The target was a helix-turn-helix transcriptional regulator from Spirochaetales, possibly a single domain of it.

Target sequence: METKMIGEAIRQLRLAQNMTQQDLMDRAHLTRSQIHYIEKNKRTPRKQTLENISAAFGMSLFELLSYVFQ

Starting nanobody, numbered sequentially along the chain: QVQLVESGGGLVQAGGSLRLSCAASGRTDSINIMGWFRQAPGKEREFVAAIVLIYDITYYADSVKGRFTISRDNAKNTVYLQMNSLKPEDTAVYYCAALKDYTSPYRAEAYDYWGQGTQVTVSS

Predicted structure:
Amino acid sequence: METKMIGEAIRQLRLAQNMTQQDLMDRAHLTRSQIHYIEKNKRTPRKQTLENISAAFGMSLFELLSYVFQ
Amino acid sequence: QVQLVESGGGLVQAGGSLRLSCAASGRTDSINIMGWFRQAPGKEREFVAAIVLIYDITYYADSVKGRFTISRDNAKNTVYLQMNSLKPEDTAVYYCAALKDYTSPYRAEAYDYWGQGTQVTVSS
């Protein structure tokens, strides 16, 4: 297994849940710019953004980070 | 630019304890994970422990679980490694490392900044 960065993990989770980028933007309260740069690993999400993203996936932050770090 | 300075290493008898410190300076607001690695002579640098700074989520190598504890102070510029029940096989140079991104804390190659290391020697 290749080590993934958080942006790729977010993209993989979004696709696995059949979500568009717009769906994630709406659920996690993100702008188009934020989702674009986060998924491309061009911007490291801040605490609140990570919490919003994990909640949008129905996951705790610990679960999200465990997925990223596996 | 981030600078990391380890301290607290030394000589200790087996069964003893040491507490290592890692002081971070510079642009530390971009650091999200800090970790400890160690390298014994003739061996590869190996993961010891890591902490996700804003959540205090910790990770440990199996060889140190239950004996070592990684923590940080509230100022968030200093990370500690409390090492209890030390064994001769814990003898190594211990390195502090810092990671900007949320990616695997277990891989040394992922870390952006490294300290110079502090020697820990555990005698029988």
């Amino acid at each position: 297994m290749e080590t993934k960065m958080i942006g790729e993990a977010i993209r993989q989770l979004r696709l696995a849940q059949n979500m568009t980028q717009q769906d994630l933007m709406d659920r996690a309260h993100l702008t188009r710019s934020q989702i674009h740069y986060i998924e491309k690993n061009k911007r490291t999400p801040r605490k609140q953004t990570l919490e919003n993203i994990s909640a949008a996936f129905g996951m705790s932050l610990f679960e999200l980070l465990s997925y990223v770090f596996q | 630019q981030v600078q990391l300075v380890e301290s607290g290493g030394g000589l200790v008898q087996a069964g003893g304890s040491l507490r290592l410190s890692c002081a971070a300076s510079g642009r530390t607001d971009s650091i999200n994970i800090m970790g400890w690695f160690r390298q014994a002579p003739g061996k590869e640098r190996e993961f010891v422990a890591a902490i996700v700074l804003i959540y205090d989520i910790t990770y440990y190598a199996d060889s140190v679980k239950g004996r070592f504890t990684i923590s940080r102070d509230n100022a968030k510029n200093t990370v500690y490694l409390q090492m209890n029940s030390l064994k001769p096989e814990d003898t190594a140079v211990y390195y502090c490392a810092a990671l900007k991104d949320y990616t695997s804390p277990y891989r040394a190659e992922a870390y952006d900044y490294w300290g110079q290391g502090t020697q820990v020697t555990v005698s029988s």

All structures and outcomes here came from computer modelling and, though plausible, were not checked by experiment.

The first mutant had leucine in place of Ile57, a CDR2 residue of the binder that lay against the target's Phe62. It was predicted to bind about as tightly as the starting design, and the swap was not kept. Leucine met the same ring, presumably offering much the same hydrophobic surface as its isomer.

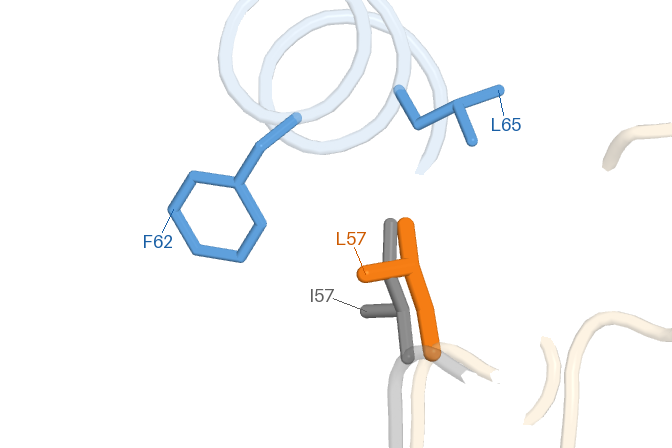
Leucine (orange) in place of Ile57 (gray), with the target's Phe62 and Leu65 in blue. Dashes in these pictures mark polar contacts in a single prediction; the discussion ignores those that don't recur across predictions.

In CDR3, leucine went in place of Tyr102, which touched the target's Ile6, Thr44, Leu50 and Leu65 and shared a backbone hydrogen bond with Ile6. This mutant was a better predicted binder and became the best design so far. Leucine retained only the side-chain contact with Ile6, and the nanobody settled into a different position. Its Tyr55 left the target's Leu61, reached Leu50, and formed hydrogen bonds with Lys47 and the backbone of Pro45, while its Ile33 and Ile54 lost their contacts. Removing the bulky ring may have let CDR2 seat more favorably.

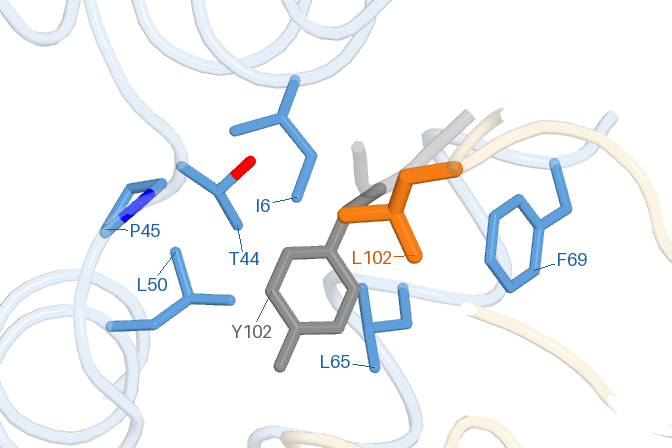
Leucine in place of Tyr102, with target residues including Ile6, Thr44, Leu50 and Leu65.

Proline was then tried in place of CDR3's Asp101, which by now only grazed the target's Met1 and Glu2. The mutant was predicted to bind more weakly and was dropped. Proline made no lasting contact, although the neighboring Leu102 reached the target's Phe69. The contacts did not explain the loss, but proline may have restricted the loop's backbone.

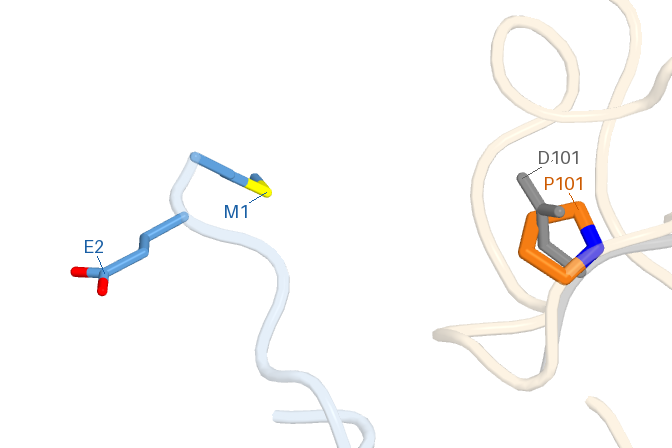
Proline in place of Asp101, with the target's Met1 and Glu2.

Another mutant carried aspartate in place of Tyr59, a CDR2 residue that rested against the target's Phe62 and Phe69 and hydrogen-bonded to the backbone of Ser66. It was a far poorer predicted binder. The nanobody could no longer be placed on the target with confidence. A short, charged side chain was probably a poor substitute for a ring on this hydrophobic patch.

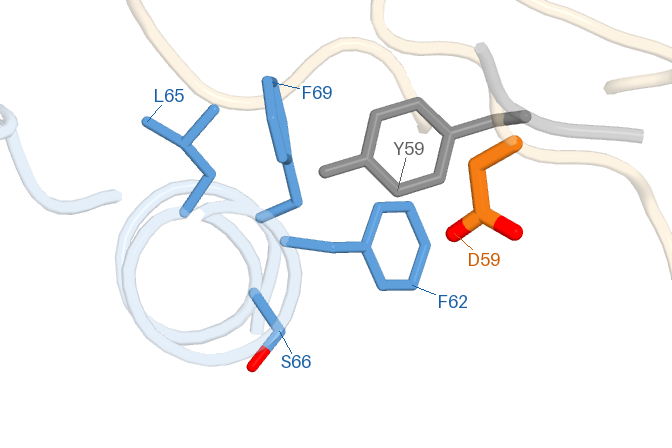
Aspartate in place of Tyr59, with the target's Phe62, Leu65, Ser66 and Phe69.

Next came valine in place of Ile57, which in the repositioned nanobody touched the target's Leu61, Phe62 and Leu65. Predicted binding tightened, making this the best design so far. Valine kept those partners, though the binder's Tyr55 lost its backbone hydrogen bond to the target's Lys47. The contacts gave no clear reason for the gain; a more compact hydrophobic side chain may simply have fitted better.

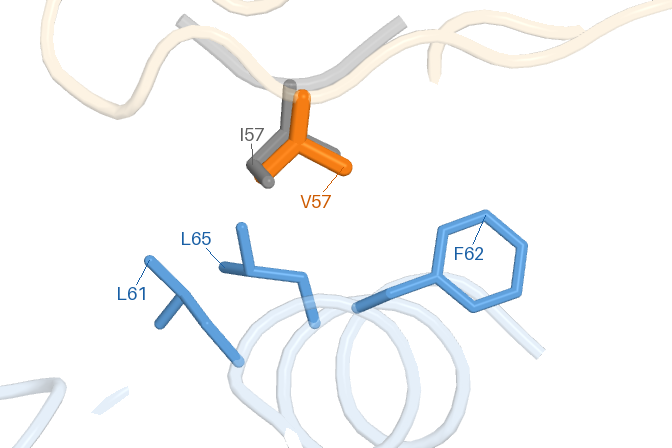
Valine in place of Ile57, with the target's Leu61, Phe62 and Leu65.

Phenylalanine in place of Tyr59 removed the hydroxyl from a residue that touched the target's Phe62 and Phe69 and hydrogen-bonded to the Ser66 backbone. The result was a better predicted binder, and the swap was carried forward with Leu102 and Val57. The hydrogen bond was gone, but the ring now nestled against Phe62, Leu65, Ser66 and Phe69. This stretch of target helix seemed to reward nonpolar contact more than a polar link.

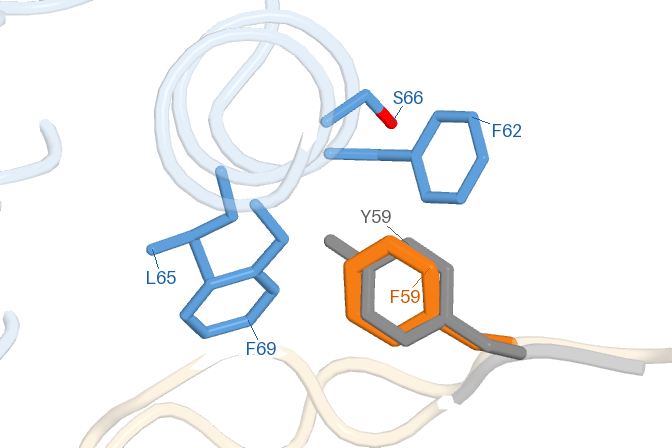
Phenylalanine in place of Tyr59, with the target's Phe62, Leu65, Ser66 and Phe69.

Histidine was put in place of Tyr55, the CDR2 residue that hydrogen-bonded to the backbone of the target's Pro45 and leaned on Lys47, Leu50 and Leu65. The mutant was predicted to bind far more weakly. Histidine touched Lys47, Leu50 and Leu61 but lost Leu65 and the hydrogen bond, probably being too short to reach Pro45. A new hydrogen bond from the binder's Thr103 to the backbone of the target's Lys4 did not compensate.

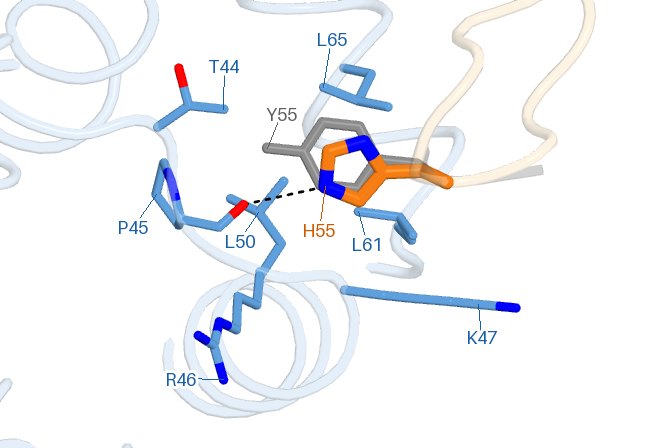
Histidine in place of Tyr55, with target residues including Pro45, Lys47, Leu50, Leu61 and Leu65.

The following mutant had threonine in place of Phe59, whose ring covered the target's Phe62, Leu65, Ser66 and Phe69. Predicted binding was much weaker than for the best design so far. As with aspartate, no reliable arrangement of the complex emerged. Since threonine is uncharged, the shared problem was likely the loss of a broad hydrophobic ring.

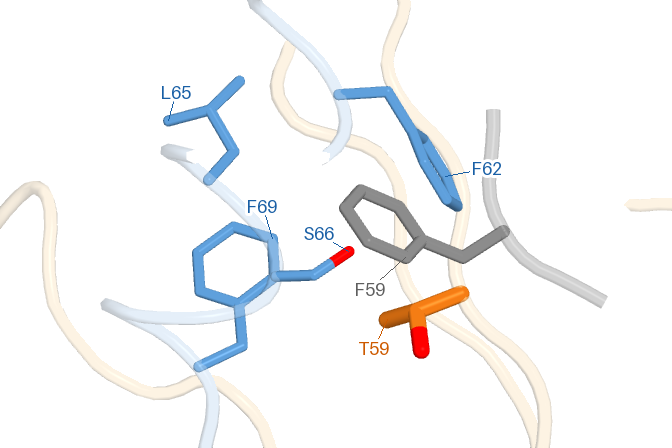
Threonine in place of Phe59, with the target's Phe62, Leu65, Ser66 and Phe69.

Arginine in place of Tyr55 again changed the residue that linked to the target's Pro45 backbone and touched Lys47, Leu50 and Leu65. This gave a much poorer predicted binder. Arginine formed a salt bridge with the target's Glu51 and lay along Lys47 and Leu61, and the binder's Val52, Ile54 and Tyr106 picked up contacts. These additions apparently could not make up for losing Pro45, Leu50 and Leu65.

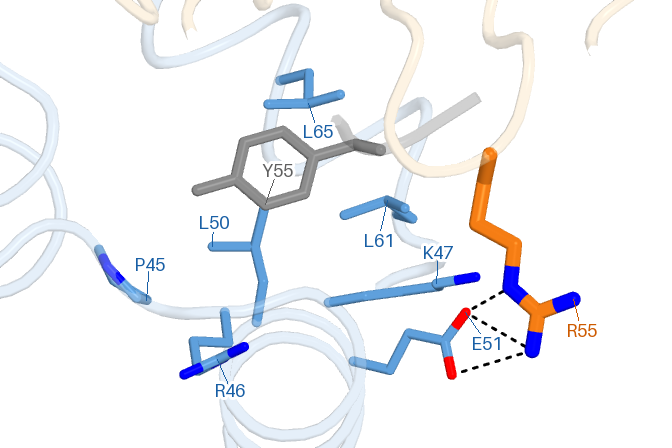
Arginine in place of Tyr55, with target residues including Pro45, Lys47, Leu50, Glu51 and Leu61.

Back in CDR3, tryptophan was tried in place of Pro105, which sat against the target's Phe69. The mutant was expected to bind far more weakly. Tryptophan reached both Leu65 and Phe69, and the binder's Tyr106 hydrogen-bonded to the Phe69 backbone. However, the binder's Val52 lost Phe69, and its Phe59 lost both Leu65 and Phe69. The large ring seemed to have crowded CDR2 off the patch.

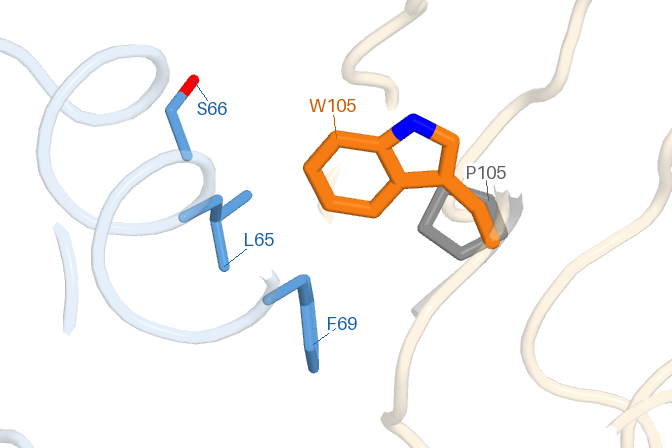
Tryptophan in place of Pro105, with the target's Leu65, Ser66 and Phe69.

Phenylalanine went in place of Thr103, a CDR3 residue that only brushed the target's Phe69. Predicted binding was essentially unchanged, and threonine stayed. The ring found the target's Thr3, a contact that was probably too peripheral to matter.

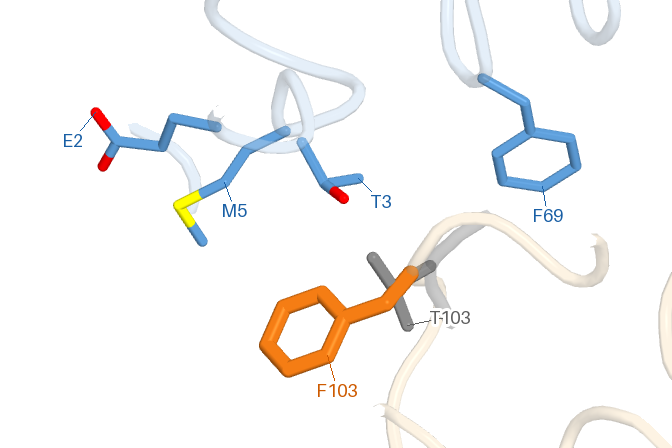
Phenylalanine in place of Thr103, with the target's Glu2, Thr3, Met5 and Phe69.

With tryptophan in place of Tyr55, a larger ring took over from the one that touched the target's Lys47, Leu50 and Leu65 and hydrogen-bonded to Pro45. It was a poorer predicted binder, though by less than the histidine and arginine mutants. Tryptophan kept all of those interactions and added the target's Ile6 and Thr44. The surviving hydrogen bond may have limited the loss, which the contacts themselves did not explain.

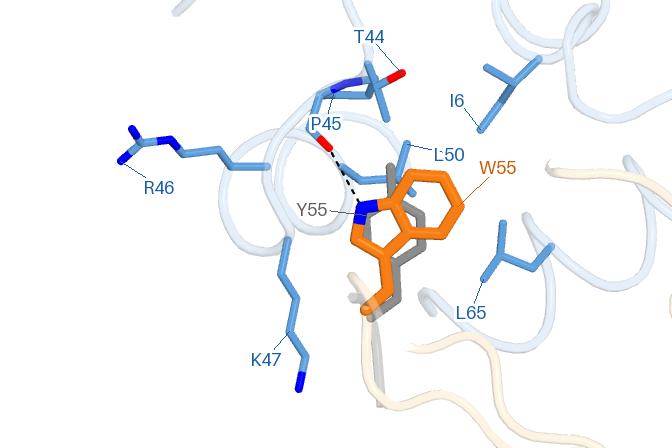
Tryptophan in place of Tyr55, with target residues including Ile6, Thr44, Pro45, Lys47, Leu50 and Leu65.

Phenylalanine was also tried in place of Tyr55, with its hydrogen bond to the target's Pro45 and its contacts with Lys47, Leu50 and Leu65. The prediction was for far weaker binding. The ring touched the same side chains but had no hydroxyl to offer the Pro45 backbone. This was the clearest sign that the hydrogen bond mattered here, unlike the one given up at binder position 59.

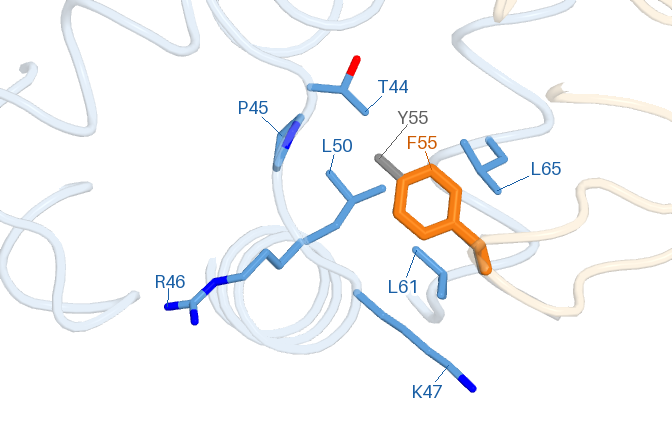
Phenylalanine in place of Tyr55, with target residues including Pro45, Lys47, Leu50 and Leu65.

A further mutant had arginine in place of Leu102, which at this stage made only light contact with the target's Thr44 and Phe69. It was predicted to bind more weakly. Arginine lay against Thr44 and hydrogen-bonded to it, but the binder's Ser104 stopped resting on Phe69. Like the original tyrosine, it may have been too large for the loop to sit well.

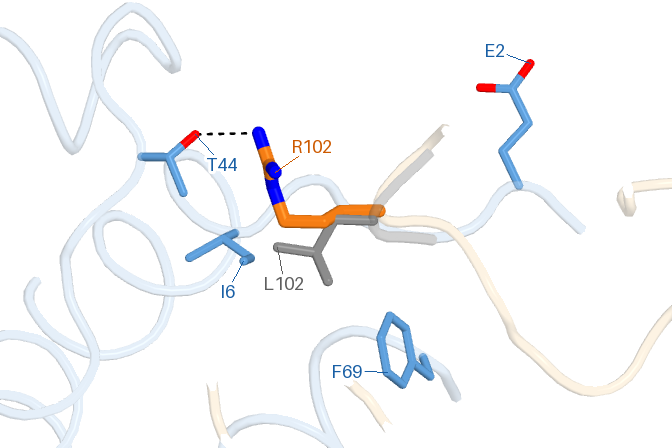
Arginine in place of Leu102, with the target's Glu2, Ile6, Thr44 and Phe69.

Histidine in place of Thr103 revisited a residue whose only contact was a faint one with the target's Phe69. The mutant was neither a better nor a poorer predicted binder, and was not kept. Histidine likewise just skimmed Phe69, suggesting again that this side chain contributed little.

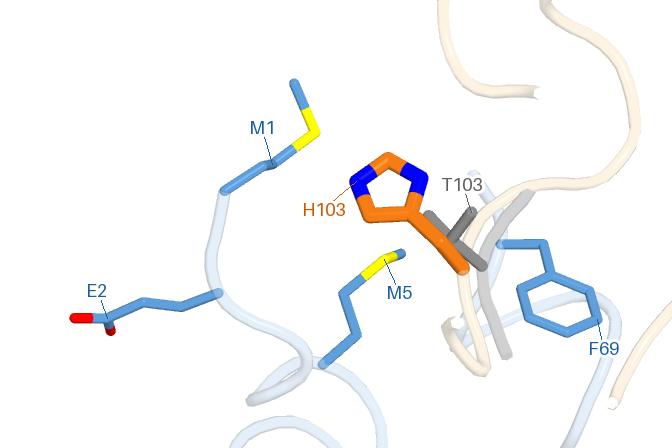
Histidine in place of Thr103, with the target's Met1, Glu2, Met5 and Phe69.

Glutamine was put in place of Asp101, which no longer touched the target consistently. Predicted binding held about level, and aspartate remained. Glutamine found no regular partner either. The negative charge thus appeared dispensable, so the earlier loss with proline more likely reflected backbone shape.

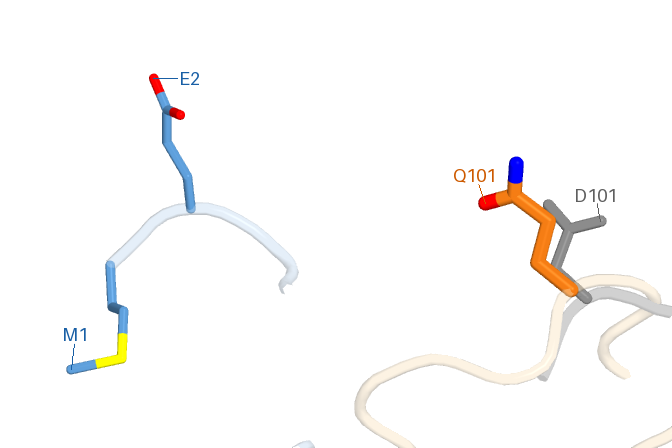
Glutamine in place of Asp101, with the target's Met1 and Glu2.

In CDR2, methionine went in place of Val57, which was tucked against the target's Leu61, Phe62 and Leu65. A far poorer predicted binder resulted. Methionine touched the same residues, and the binder's Tyr55 regained its backbone hydrogen bond to the target's Lys47, but the binder's Phe59 lost Leu65. The longer side chain may have held its neighbor away from the helix.

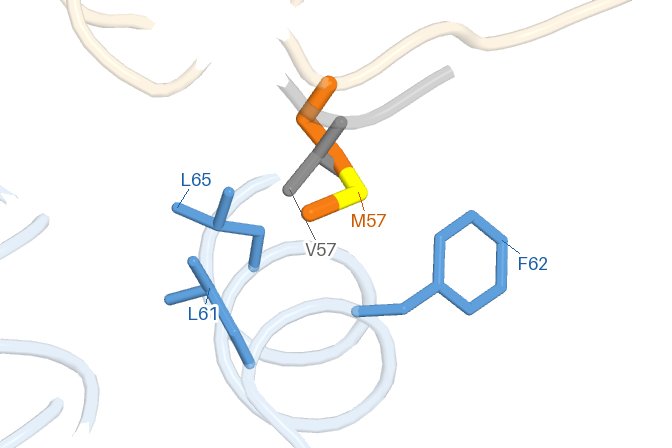
Methionine in place of Val57, with the target's Leu61, Phe62 and Leu65.

Glycine in place of Val57 removed the side chain that met the target's Leu61, Phe62 and Leu65. This mutant was predicted to bind much more weakly. Glycine made no persistent contact, and new ones from the binder's Asn32, Ile33 and Asp101 did not offset that. The swap probably left a hydrophobic gap and may also have loosened the loop.

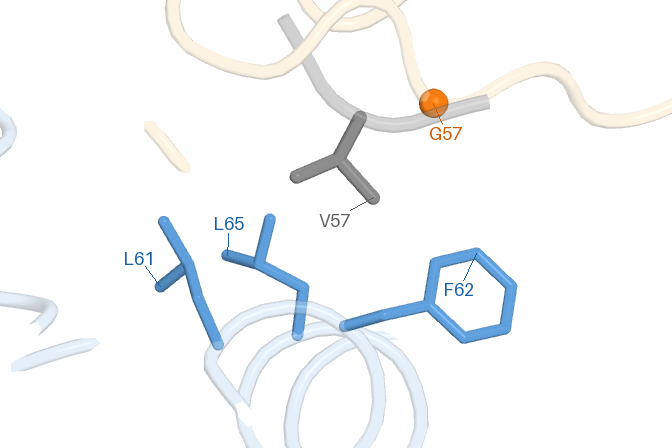
Glycine in place of Val57, with the target's Leu61, Phe62 and Leu65.

Leucine was tried in place of Tyr55, the binder's link to the target's Pro45 backbone and to Lys47, Leu50 and Leu65. Predicted binding fell sharply. Leucine kept the side-chain contacts but could not hydrogen-bond to Pro45, and the binder's Ser104 lost its hydrogen bond to the backbone of the target's Phe69. As with phenylalanine, hydrophobic contact alone seemed insufficient.

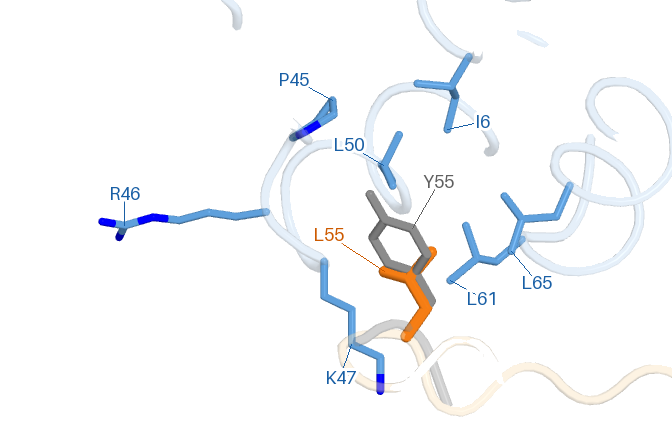
Leucine in place of Tyr55, with target residues including Pro45, Lys47, Leu50 and Leu65.

The best design overall had leucine in place of Tyr102, valine in place of Ile57 and phenylalanine in place of Tyr59. It was a far better predicted binder than the starting nanobody, with a confidently modelled interface.

Final sequence: QVQLVESGGGLVQAGGSLRLSCAASGRTDSINIMGWFRQAPGKEREFVAAIVLIYDVTFYADSVKGRFTISRDNAKNTVYLQMNSLKPEDTAVYYCAALKDLTSPYRAEAYDYWGQGTQVTVSS

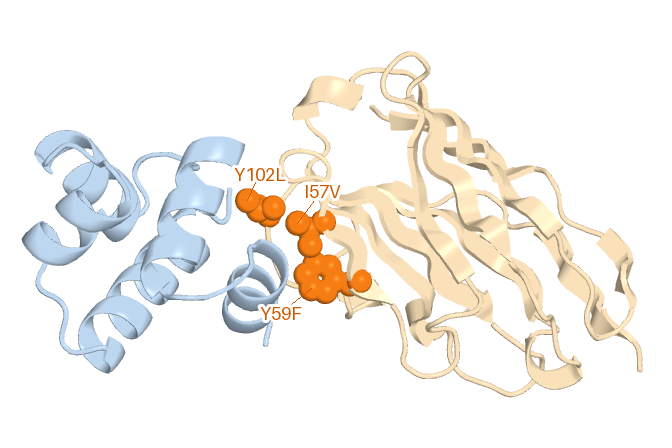
The final complex, with the target in pale blue, the binder in pale orange and the side chains that differ from the start as orange spheres.

The predictions favored a binder that covered the target's hydrophobic surface of Leu50, Leu61, Phe62, Leu65 and Phe69, mainly through CDR2. Binder position 55 called for tyrosine, combining nonpolar contact with a hydrogen bond to the backbone of the target's Pro45. Every replacement lacking that bond fared far worse, and even tryptophan fell short. Position 57 did best with compact, hydrophobic valine, and position 59 with the nonpolar ring of phenylalanine. The binder's Val52, Ser104 and Pro105 completed the grip on the target's Phe69, with Ser104 also hydrogen-bonding to its backbone. In CDR3, leucine was preferred at 102, while 103 tolerated both rings tried and 101 accepted glutamine.

The predictions argued against a long or absent side chain at 57, small polar residues at 59, proline at 101, and bulky ones at 102 or 105. Extra contacts, even a salt bridge, did not pay when they came at the expense of the hold on the target's Pro45, Leu65 and Phe69.